Engineer: The target is shikimate kinase from Chloroflexota: MMTERNIILTGFMGTGKSTIGQLVADRLGREFVDMDTLIEQREGRSIPQIFAESGEPYFRRLEASLCRELSAPRGLVIATGGGALVPEANLRAMEAGGLVICLDCQPAELWRRIGQSDNRPMLAEQDEGRFARLSNLLKQRGPAYARIPHHLDVTHLTPAQAAEQICVMVQKQEMG

The starting minibinder is: MSEEFKKEMRKYVKFLSDYYGVDYEDLMEEYKKNLKKIAKNGKEPTKKEVIELKMAVFQKVLDDEDKLSQ

The predicted pose of the binder on its target:
């Protein structure tokens, strides 16, 4: 009760988990942790190297182990890796340590964000297929994200605005 | 190029696509581009070359992961 709960940000690629998480941490005077970065630091290898050398099951064990470690309240702001909270056990561990907030973003806006960072020109025919596949990936992720009771739609928010709203959500949970 | 190698690479790309939410066909394109650099003489990639290939494909994921739209 007296130890501050963690604030855990999860969500699909392009929602801004790490940037928003750092801003939340700065506003609250808390430590920020990016799970993928911490895995790399502890392994002494980049995530691509971990996958290439040790494979997916090994990476999933590191991910699950880290979720269990972070199940204790430590007052951290945590940005999760992409699919880190899809396994229900990982989600429940993180919930034991704090408030899990899923960042949502509408498919069209995610498409715009991902396309803008791609240096390749968009072709209309290829774009239709890519958008449909992105929409399907989001739909497939839906059941896992539905397990999370707290969501913030970041479609029309800057990172600073999202961070402010998260701080309000945290204050409400602490008051109530 | 062995069927076992191709199957392993498709599984790897599929996992990256599902886990990180990156378009499967975009990752497959990146894989094929980088494979052409290795397979110039038709030889099966060495263990080191496979690691380098997987790292190159994952770089596309990292590039997309760093996106924050403003």
């Amino acid at each position: 009760m007296m130890t501050e709960r963690n604030i855990i940000l999860t969500g699909f690629m392009g929602t801004g988990k790490s940037t928003i998480g750092q801003l939340v941490a700065d506003r609250l005077g808390r430590e920020f942790v990016d799970m993928d970065t911490l895995i790399e630091q502890r392994e002494g290898r980049s995530i691509p190297q971990i996958f290439a050398e040790s494979g997916e099951p090994y990476f999933r064990r590191l991910e699950a182990s880290l979720c269990r470690e972070l199940s204790a309240p430590r007052g951290l702001v945590i940005a999760t890796g992409g699919g880190a909270l899809v396994p229900e056990a990982n989600l429940r561990a993180m919930e034991a340590g704090g408030l899990v907030i899923c960042l949502d973003c509408q498919p069209a806006e995610l498409w715009r964000r991902i396309g803008q960072s791609d240096n390749r020109p968009m072709l209309a025919e290829q774009d239709e297929g890519r958008f449909a596949r992105l929409s399907n990936l989001l739909k497939q992720r839906g059941p896992a994200y539905a397990r999370i009771p707290h969501h913030l739609d970041v479609t029309h928010l800057t990172p600073a605005q999202a961070a402010e709203q998260i701080c309000v959500m945290v204050q409400k949970q602490e008051m109530g | 190029m062995s069927e076992e190698f191709k199957k392993e690479m498709r599984k790897y790309v599929k996992f990256l696509s599902d886990y990180y939410g990156v378009d499967y066909e975009d990752l497959m394109e990146e894989y094929k581009k980088n494979l052409k650099k290795i397979a110039k003489n038709g030889k099966e990639p060495t263990k080191k070359e496979v690691i380098e290939l997987k790292m190159a494909v994952f770089q596309k994921v990292l590039d997309d992961e760093d996106k924050l739209s403003q």

Analyst: All structures and outcomes here are model predictions, untested by experiment.

Engineer: Is predicted binding diminished in the design with Tyr20Met and Gln70Met?

Analyst: Yes, greatly. Binder Tyr20, in the first helix, rests against target Phe51 and Gly82, while terminal Gln70 has no stable contact. The mutant cannot be placed reliably on the target. Losing the ring is a plausible cause, but the two mutations are not separated.

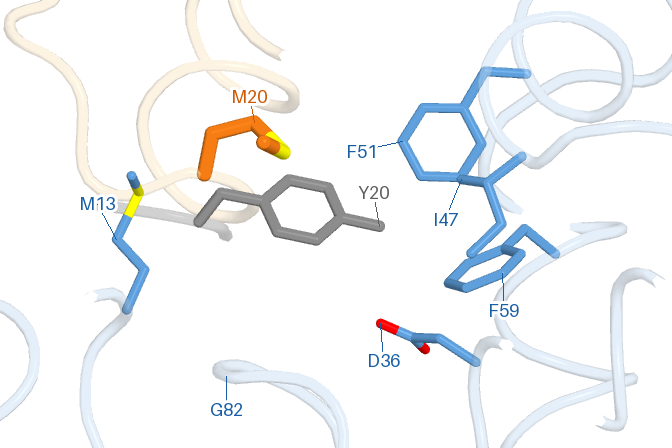
Tyr20Met near target Met13, Phe51 and Gly82, with the old side chain gray, the new one orange and target residues blue. Throughout, dashed lines are the polar contacts of just the one model drawn; the description keeps to bonds found in a majority of the models.

Engineer: Characterise the effect of Tyr12Val with Gln70Trp.

Analyst: Very unfavourable: predicted binding suffers, and no dependable binding position emerges. Binder Tyr12, also in the first helix, lies against target Phe51. Valine may be too short to reach it and suits helices less well, though the bulky terminal tryptophan could also contribute.

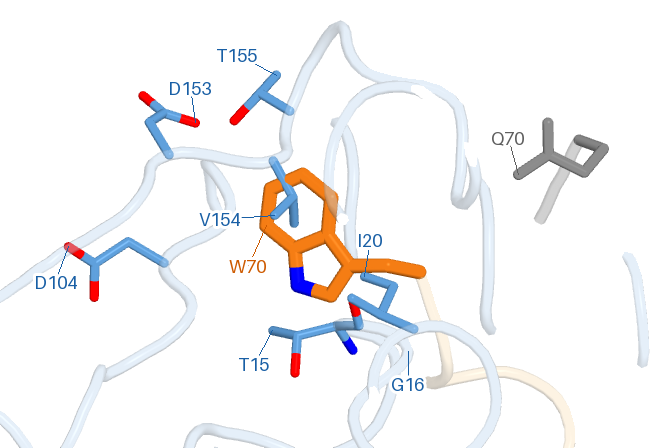
Gln70Trp laid onto the earlier design's pose, near target Thr15, Gly16 and Val154.

Engineer: Explain how Tyr20Phe changes binding.

Analyst: It erodes predicted binding severely, leaving the placement uncertain. The ring that meets target Phe51 and Gly82 survives, so the hydroxyl appears to matter. Tyr20 shows no hydrogen bond to the target, however, and the contacts don't explain why.

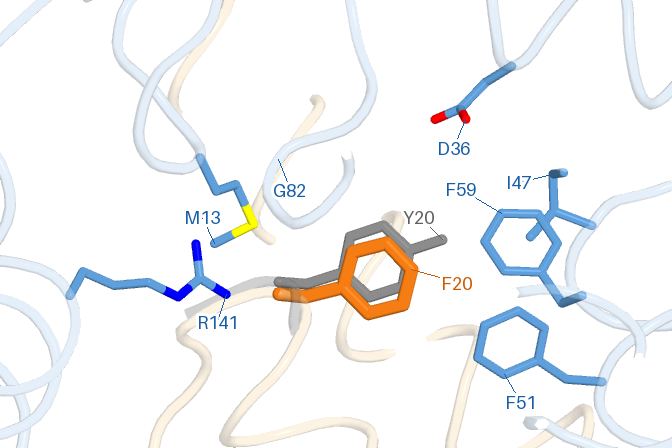
Tyr20Phe beside target Met13, Phe51 and Gly82.

Engineer: Is Leu16Thr with Asp23Pro a gain-of-affinity combination?

Analyst: No, predicted affinity drops sharply, and the complex is not modelled reliably. Binder Leu16 touches target Phe51, and Asp23, in the loop after the first helix, forms a salt bridge with target Arg133. Threonine offers less hydrophobic surface, while proline removes the charge and constrains the loop. Either could be responsible.

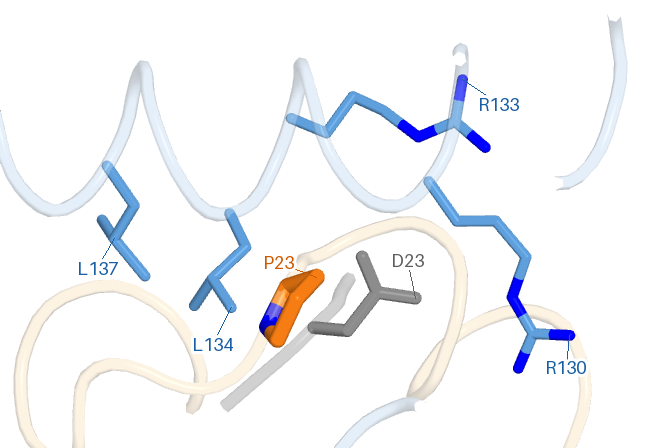
Asp23Pro near target Arg130, Arg133 and Leu137.

Engineer: Does Asp66Lys improve complementarity at the interface?

Analyst: Predicted binding improves greatly, though not through direct contact. Neither residue at this third-helix position steadily touches the target. Elsewhere, binder Tyr20 gains contact with target Met13 as binder Val22 loses it. Asp66 ends a run of acidic residues, so lysine may ease repulsion within the helix, but that is an inference. This becomes the best design so far, and Lys66 carries forward.

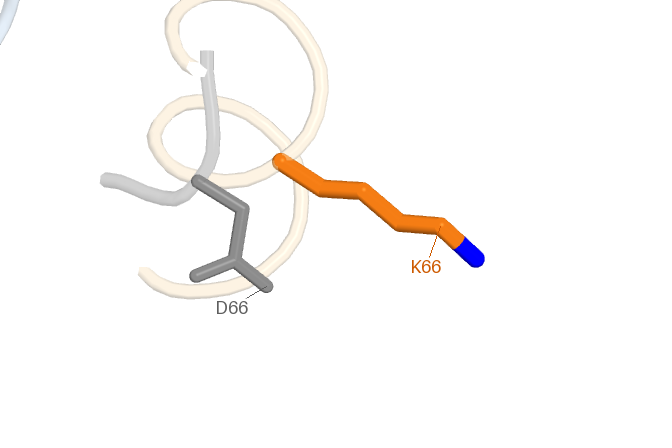
Asp66Lys, with no target residue close enough to be drawn.

Engineer: Does the design with Tyr12Ser, Leu16Thr and Asp18Glu enhance binding?

Analyst: No, predicted binding is much weaker, with no trustworthy placement. In the best design so far, Tyr12 only grazes target Phe51 and Glu56, Leu16 has no stable contact, and the backbone of Asp18 hydrogen-bonds to target Arg141. Glutamate could keep that bond. Serine and threonine might destabilise the first helix, but no mutation can be singled out.

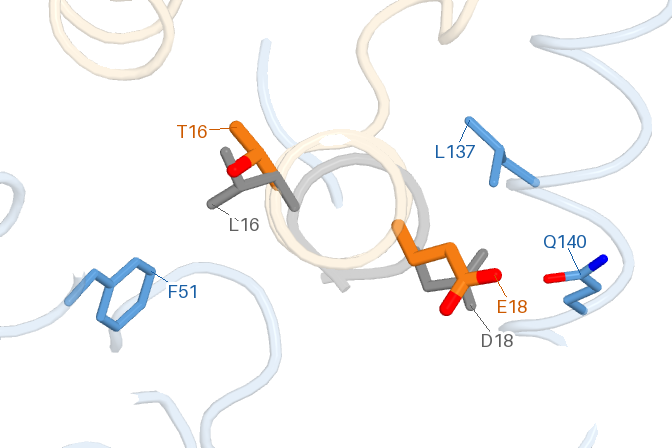
Asp18Glu and Leu16Thr, with target Phe51, Leu137 and Gln140.

Engineer: Is binding diminished with Tyr19Phe and Lys54Glu?

Analyst: Yes, it is predicted to be far weaker, and the binder's position is unresolved. Binder Tyr19 nestles against target Phe59, Glu63 and Gly83, hydrogen-bonding to Glu63 and, through its backbone, to target Arg141. Phenylalanine lacks the hydroxyl for the Glu63 bond. Binder Lys54 touches target Ala52, and glutamate there could be repelled by neighbouring target Glu53. Both may contribute.

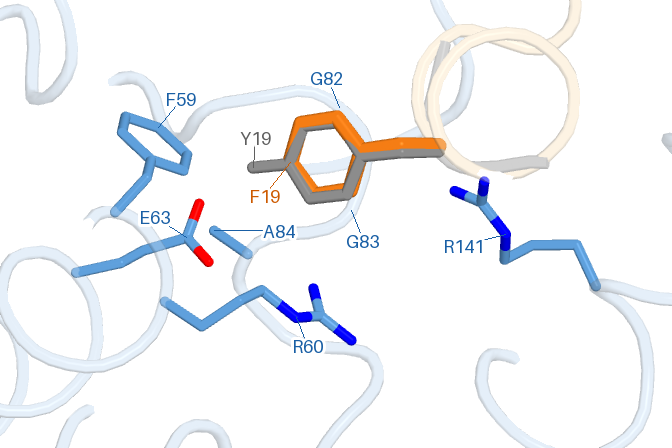
Tyr19Phe laid onto the earlier design's pose, among target Phe59, Glu63, Gly83 and Arg141.

Engineer: Characterise the effect of Tyr12His.

Analyst: Strongly unfavourable: computed binding suffers. Where tyrosine brushes target Phe51 and Glu56, histidine hydrogen-bonds to Glu56. Binder Tyr19 adds a backbone bond to target Gly83, and binder Val22 and Leu62 reach target Met13 and Pro48, respectively. But binder Tyr20 loses both Met13 and Phe51, which may outweigh those gains.

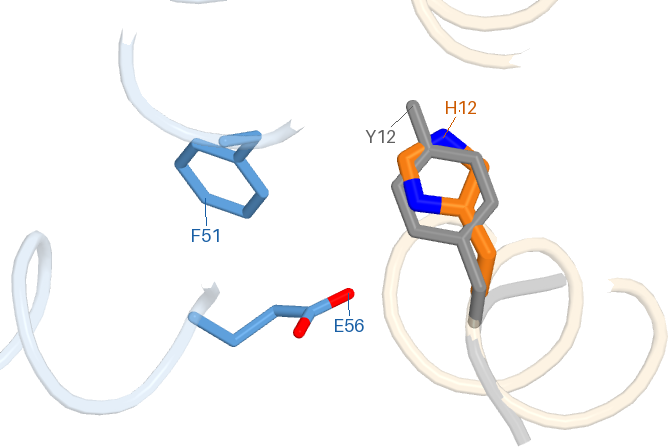
Tyr12His beside target Phe51 and Glu56.

Engineer: Briefly, how do Asp23Ser, Asp26Tyr and Leu68Glu together change binding?

Analyst: They erode predicted binding heavily, and no credible arrangement remains. Binder Asp23 and Asp26 form salt bridges with target Arg133 and Arg130, respectively, which neutral replacements cannot do. Binder Leu68, late in the third helix, lies against target Met13, Gly14, Arg113 and Ile114, where glutamate would put charge against largely nonpolar surface. Their individual costs are unknown.

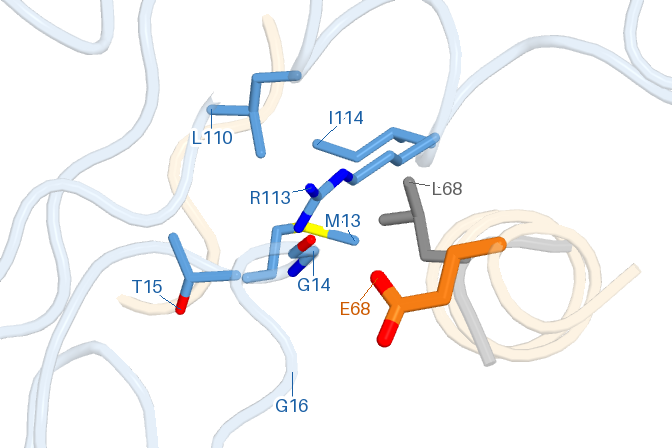
Leu68Glu among target Met13, Gly14, Leu110, Arg113 and Ile114.

Engineer: Is Tyr12His with Met55Leu and Asp64Val a gain-of-affinity combination?

Analyst: Yes, predicted affinity improves. In the binder's third helix, Leu55 keeps methionine's contacts with target Pro48 and Gln49 and adds Ala52. Binder Asp64 only skims target Met13, whereas valine sits against both Met13 and Ile114, a sensible match for nonpolar surface. Binder Lys67 and Leu68 also gain target Ile114 and Leu110, respectively.

His12, like tyrosine, just grazes target Phe51 and Glu56 here. Since it does poorly alone, the benefit probably involves the other mutations. All three carry forward in the new best design so far.

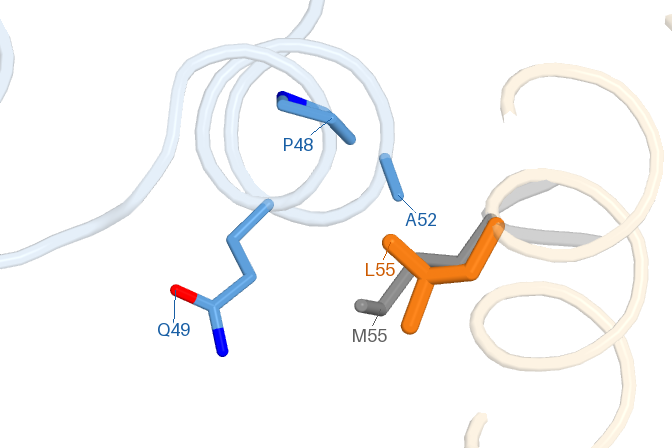
Met55Leu beside target Pro48, Gln49 and Ala52.

Engineer: Do Ser17Phe and Tyr20Ile improve complementarity?

Analyst: No, modelled binding worsens greatly, and the placement becomes unreliable. Binder Ser17 lightly touches target Leu137, where phenylalanine might crowd the interface. Isoleucine removes the ring that meets target Met13 and Phe51. Methionine, phenylalanine and isoleucine at position 20 all appear in much poorer designs, suggesting a preference for tyrosine, though only phenylalanine is tried alone.

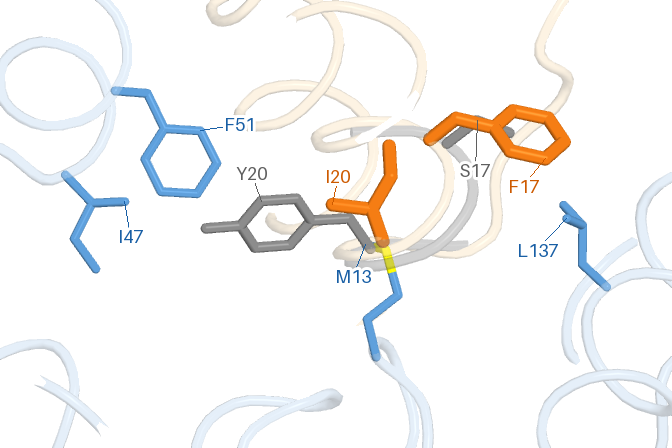
Tyr20Ile and Ser17Phe, with target Met13, Phe51 and Leu137.

Engineer: Does the design with Val22Met and Leu68Thr enhance binding?

Analyst: No, it greatly reduces predicted binding. In the binder's loop, Met22 settles against target Met13, which valine only brushes. But Thr68 loses leucine's contacts with target Met13 and Leu110, keeping Gly14, Arg113 and Ile114, and binder Lys67 loses Ile114. New contacts, binder Leu62 with target Pro48 and binder Ser69's backbone with target Thr19, do not compensate. Threonine may underfill the hydrophobic patch, although Met22 could share the blame.

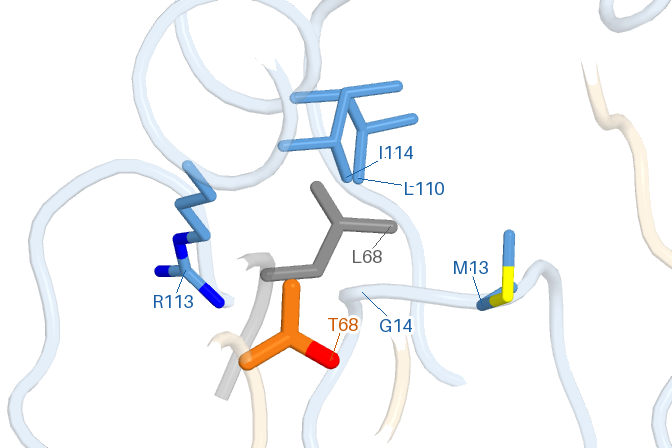
Leu68Thr among target Met13, Gly14, Leu110, Arg113 and Ile114.

Engineer: Is binding diminished with Asp18Glu and Ser69Asn?

Analyst: No, it is predicted to be enhanced. Binder Glu18 keeps the backbone hydrogen bond to target Arg141, and neither residue at binder position 69 has a steady contact. Binder Val61 gains contact with target Met13, but the mutated residues' own contacts don't explain the improvement. Both carry forward, making this the best design so far.

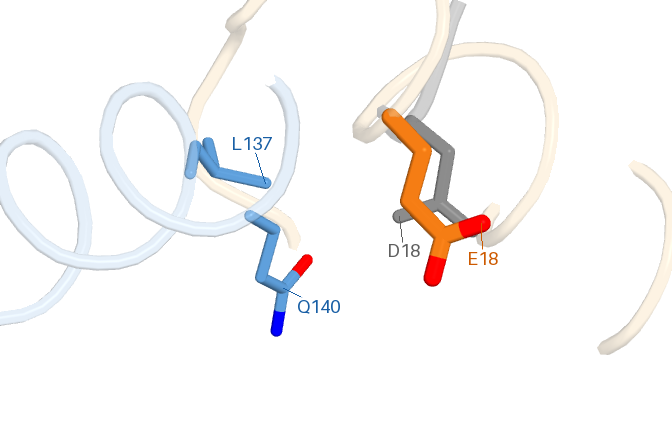
Asp18Glu near target Leu137 and Gln140.

Engineer: Characterise the effect of Val61Leu.

Analyst: Very unfavourable: predicted binding suffers. Val61, in the binder's third helix, touches target Met13, but leucine has no stable contact and the binder shifts. Binder His12 gives up the hydrogen bond it makes to target Glu56 in the best design so far, touching target Ala52 instead. Binder Phe15 trades target Glu56 for Ile47, and binder Glu18 reaches target Leu137. The larger side chain may not fit the original arrangement.

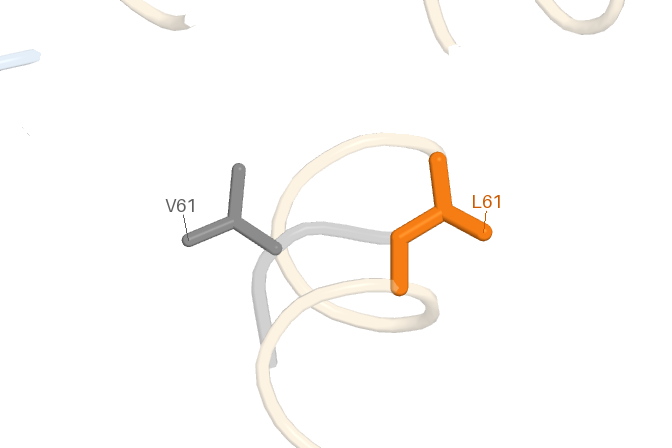
Val61Leu, with the old binder laid onto the new pose and no target residue close enough to be drawn.

Engineer: Briefly, how do Phe58Gln, Glu65Ala and Leu68Ile change binding?

Analyst: They erode computed binding substantially. Binder Phe58 lies against target Pro48 and Phe51; glutamine keeps Pro48 and hydrogen-bonds to the backbone of target Gln49, but loses Phe51. Ala65 loses glutamate's contact with target Met13. Ile68 retains only target Ile114, giving up Met13, Gly14 and Leu110. The binder shifts, and its His12 again loses target Glu56. Reduced nonpolar contact is a likely cause, though it cannot be pinned on one mutation.

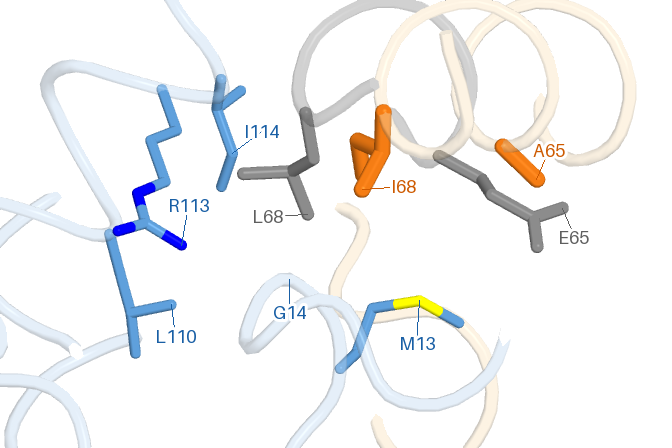
Leu68Ile and Glu65Ala near target Met13, Gly14, Leu110 and Ile114.

Engineer: Is Glu18Asn a gain-of-affinity mutation?

Analyst: No, predicted affinity is about unchanged. The hydrogen bond to target Arg141 persists, and binder Phe15 adds contact with target Arg60. Because that bond uses the binder's backbone, the side chain's charge seems dispensable. The best design so far keeps Glu18.

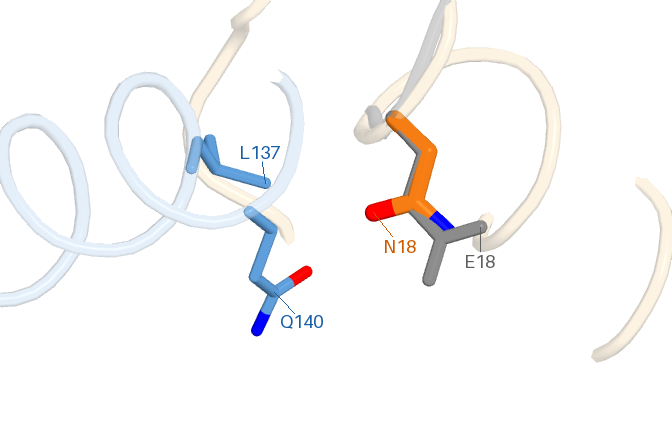
Glu18Asn near target Leu137 and Gln140.

Engineer: Does Asp23Ser improve complementarity?

Analyst: No, predicted binding worsens greatly. Serine still touches target Arg133, but a hydrogen bond replaces the salt bridge. Binder Asp26 picks up a salt bridge to Arg133, and binder Phe15 and Leu16 gain target Arg60 and Phe51, respectively, while binder Val61 loses target Met13. Negative charge at position 23 appears valuable, consistent with the earlier designs carrying proline or serine there.

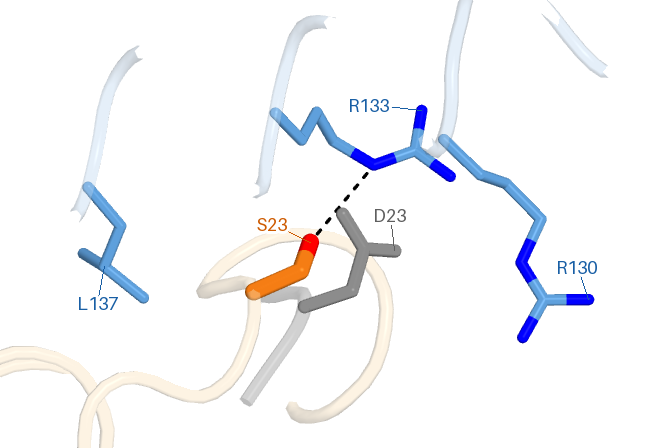
Asp23Ser near target Arg130, Arg133 and Leu137.

Engineer: Which design is best overall?

Analyst: The one carrying Tyr12His, Asp18Glu, Met55Leu, Asp64Val, Asp66Lys and Ser69Asn. It is predicted to bind far better than the start, with a confidently modelled interface.

Its sequence is: MSEEFKKEMRKHVKFLSEYYGVDYEDLMEEYKKNLKKIAKNGKEPTKKEVIELKLAVFQKVLDVEKKLNQ

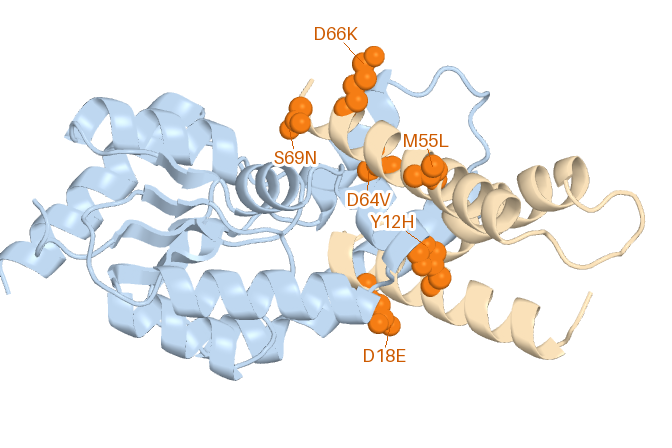
The whole final complex, with the target pale blue, the binder pale orange and side chains that differ from the start as orange spheres.

Engineer: What does this target want from a binder?

Analyst: The predictions favour nonpolar contact around target Phe51 and Met13, supported by polar anchors. Binder Phe15, Tyr20 and Phe58 present aromatic rings to Phe51, and binder Leu55 covers target Pro48, Gln49 and Ala52. At Met13, the favoured binder residues are compact valines at 61 and 64 and leucine at 68, which also reaches target Leu110 and Ile114. Several of these preferences rest on combined mutations.

For anchors, the predictions favour binder Tyr19 hydrogen-bonding to target Glu63, and binder aspartates at 23 and 26 facing target Arg133 and Arg130. Binder position 18 accepts glutamate or asparagine, since its backbone holds target Arg141. Binder His12 can bond to target Glu56, but appears in improved designs only alongside Leu55 and Val64. Lysine is strongly favoured over aspartate at binder position 66, despite making no steady contact.

On the binder, the predictions argue against replacing Tyr20, even with phenylalanine, neutralising Asp23 or enlarging Val61 to leucine. With less certainty, they also disfavour losing Tyr19's hydroxyl or Phe58's ring, and putting polar or beta-branched residues at 68.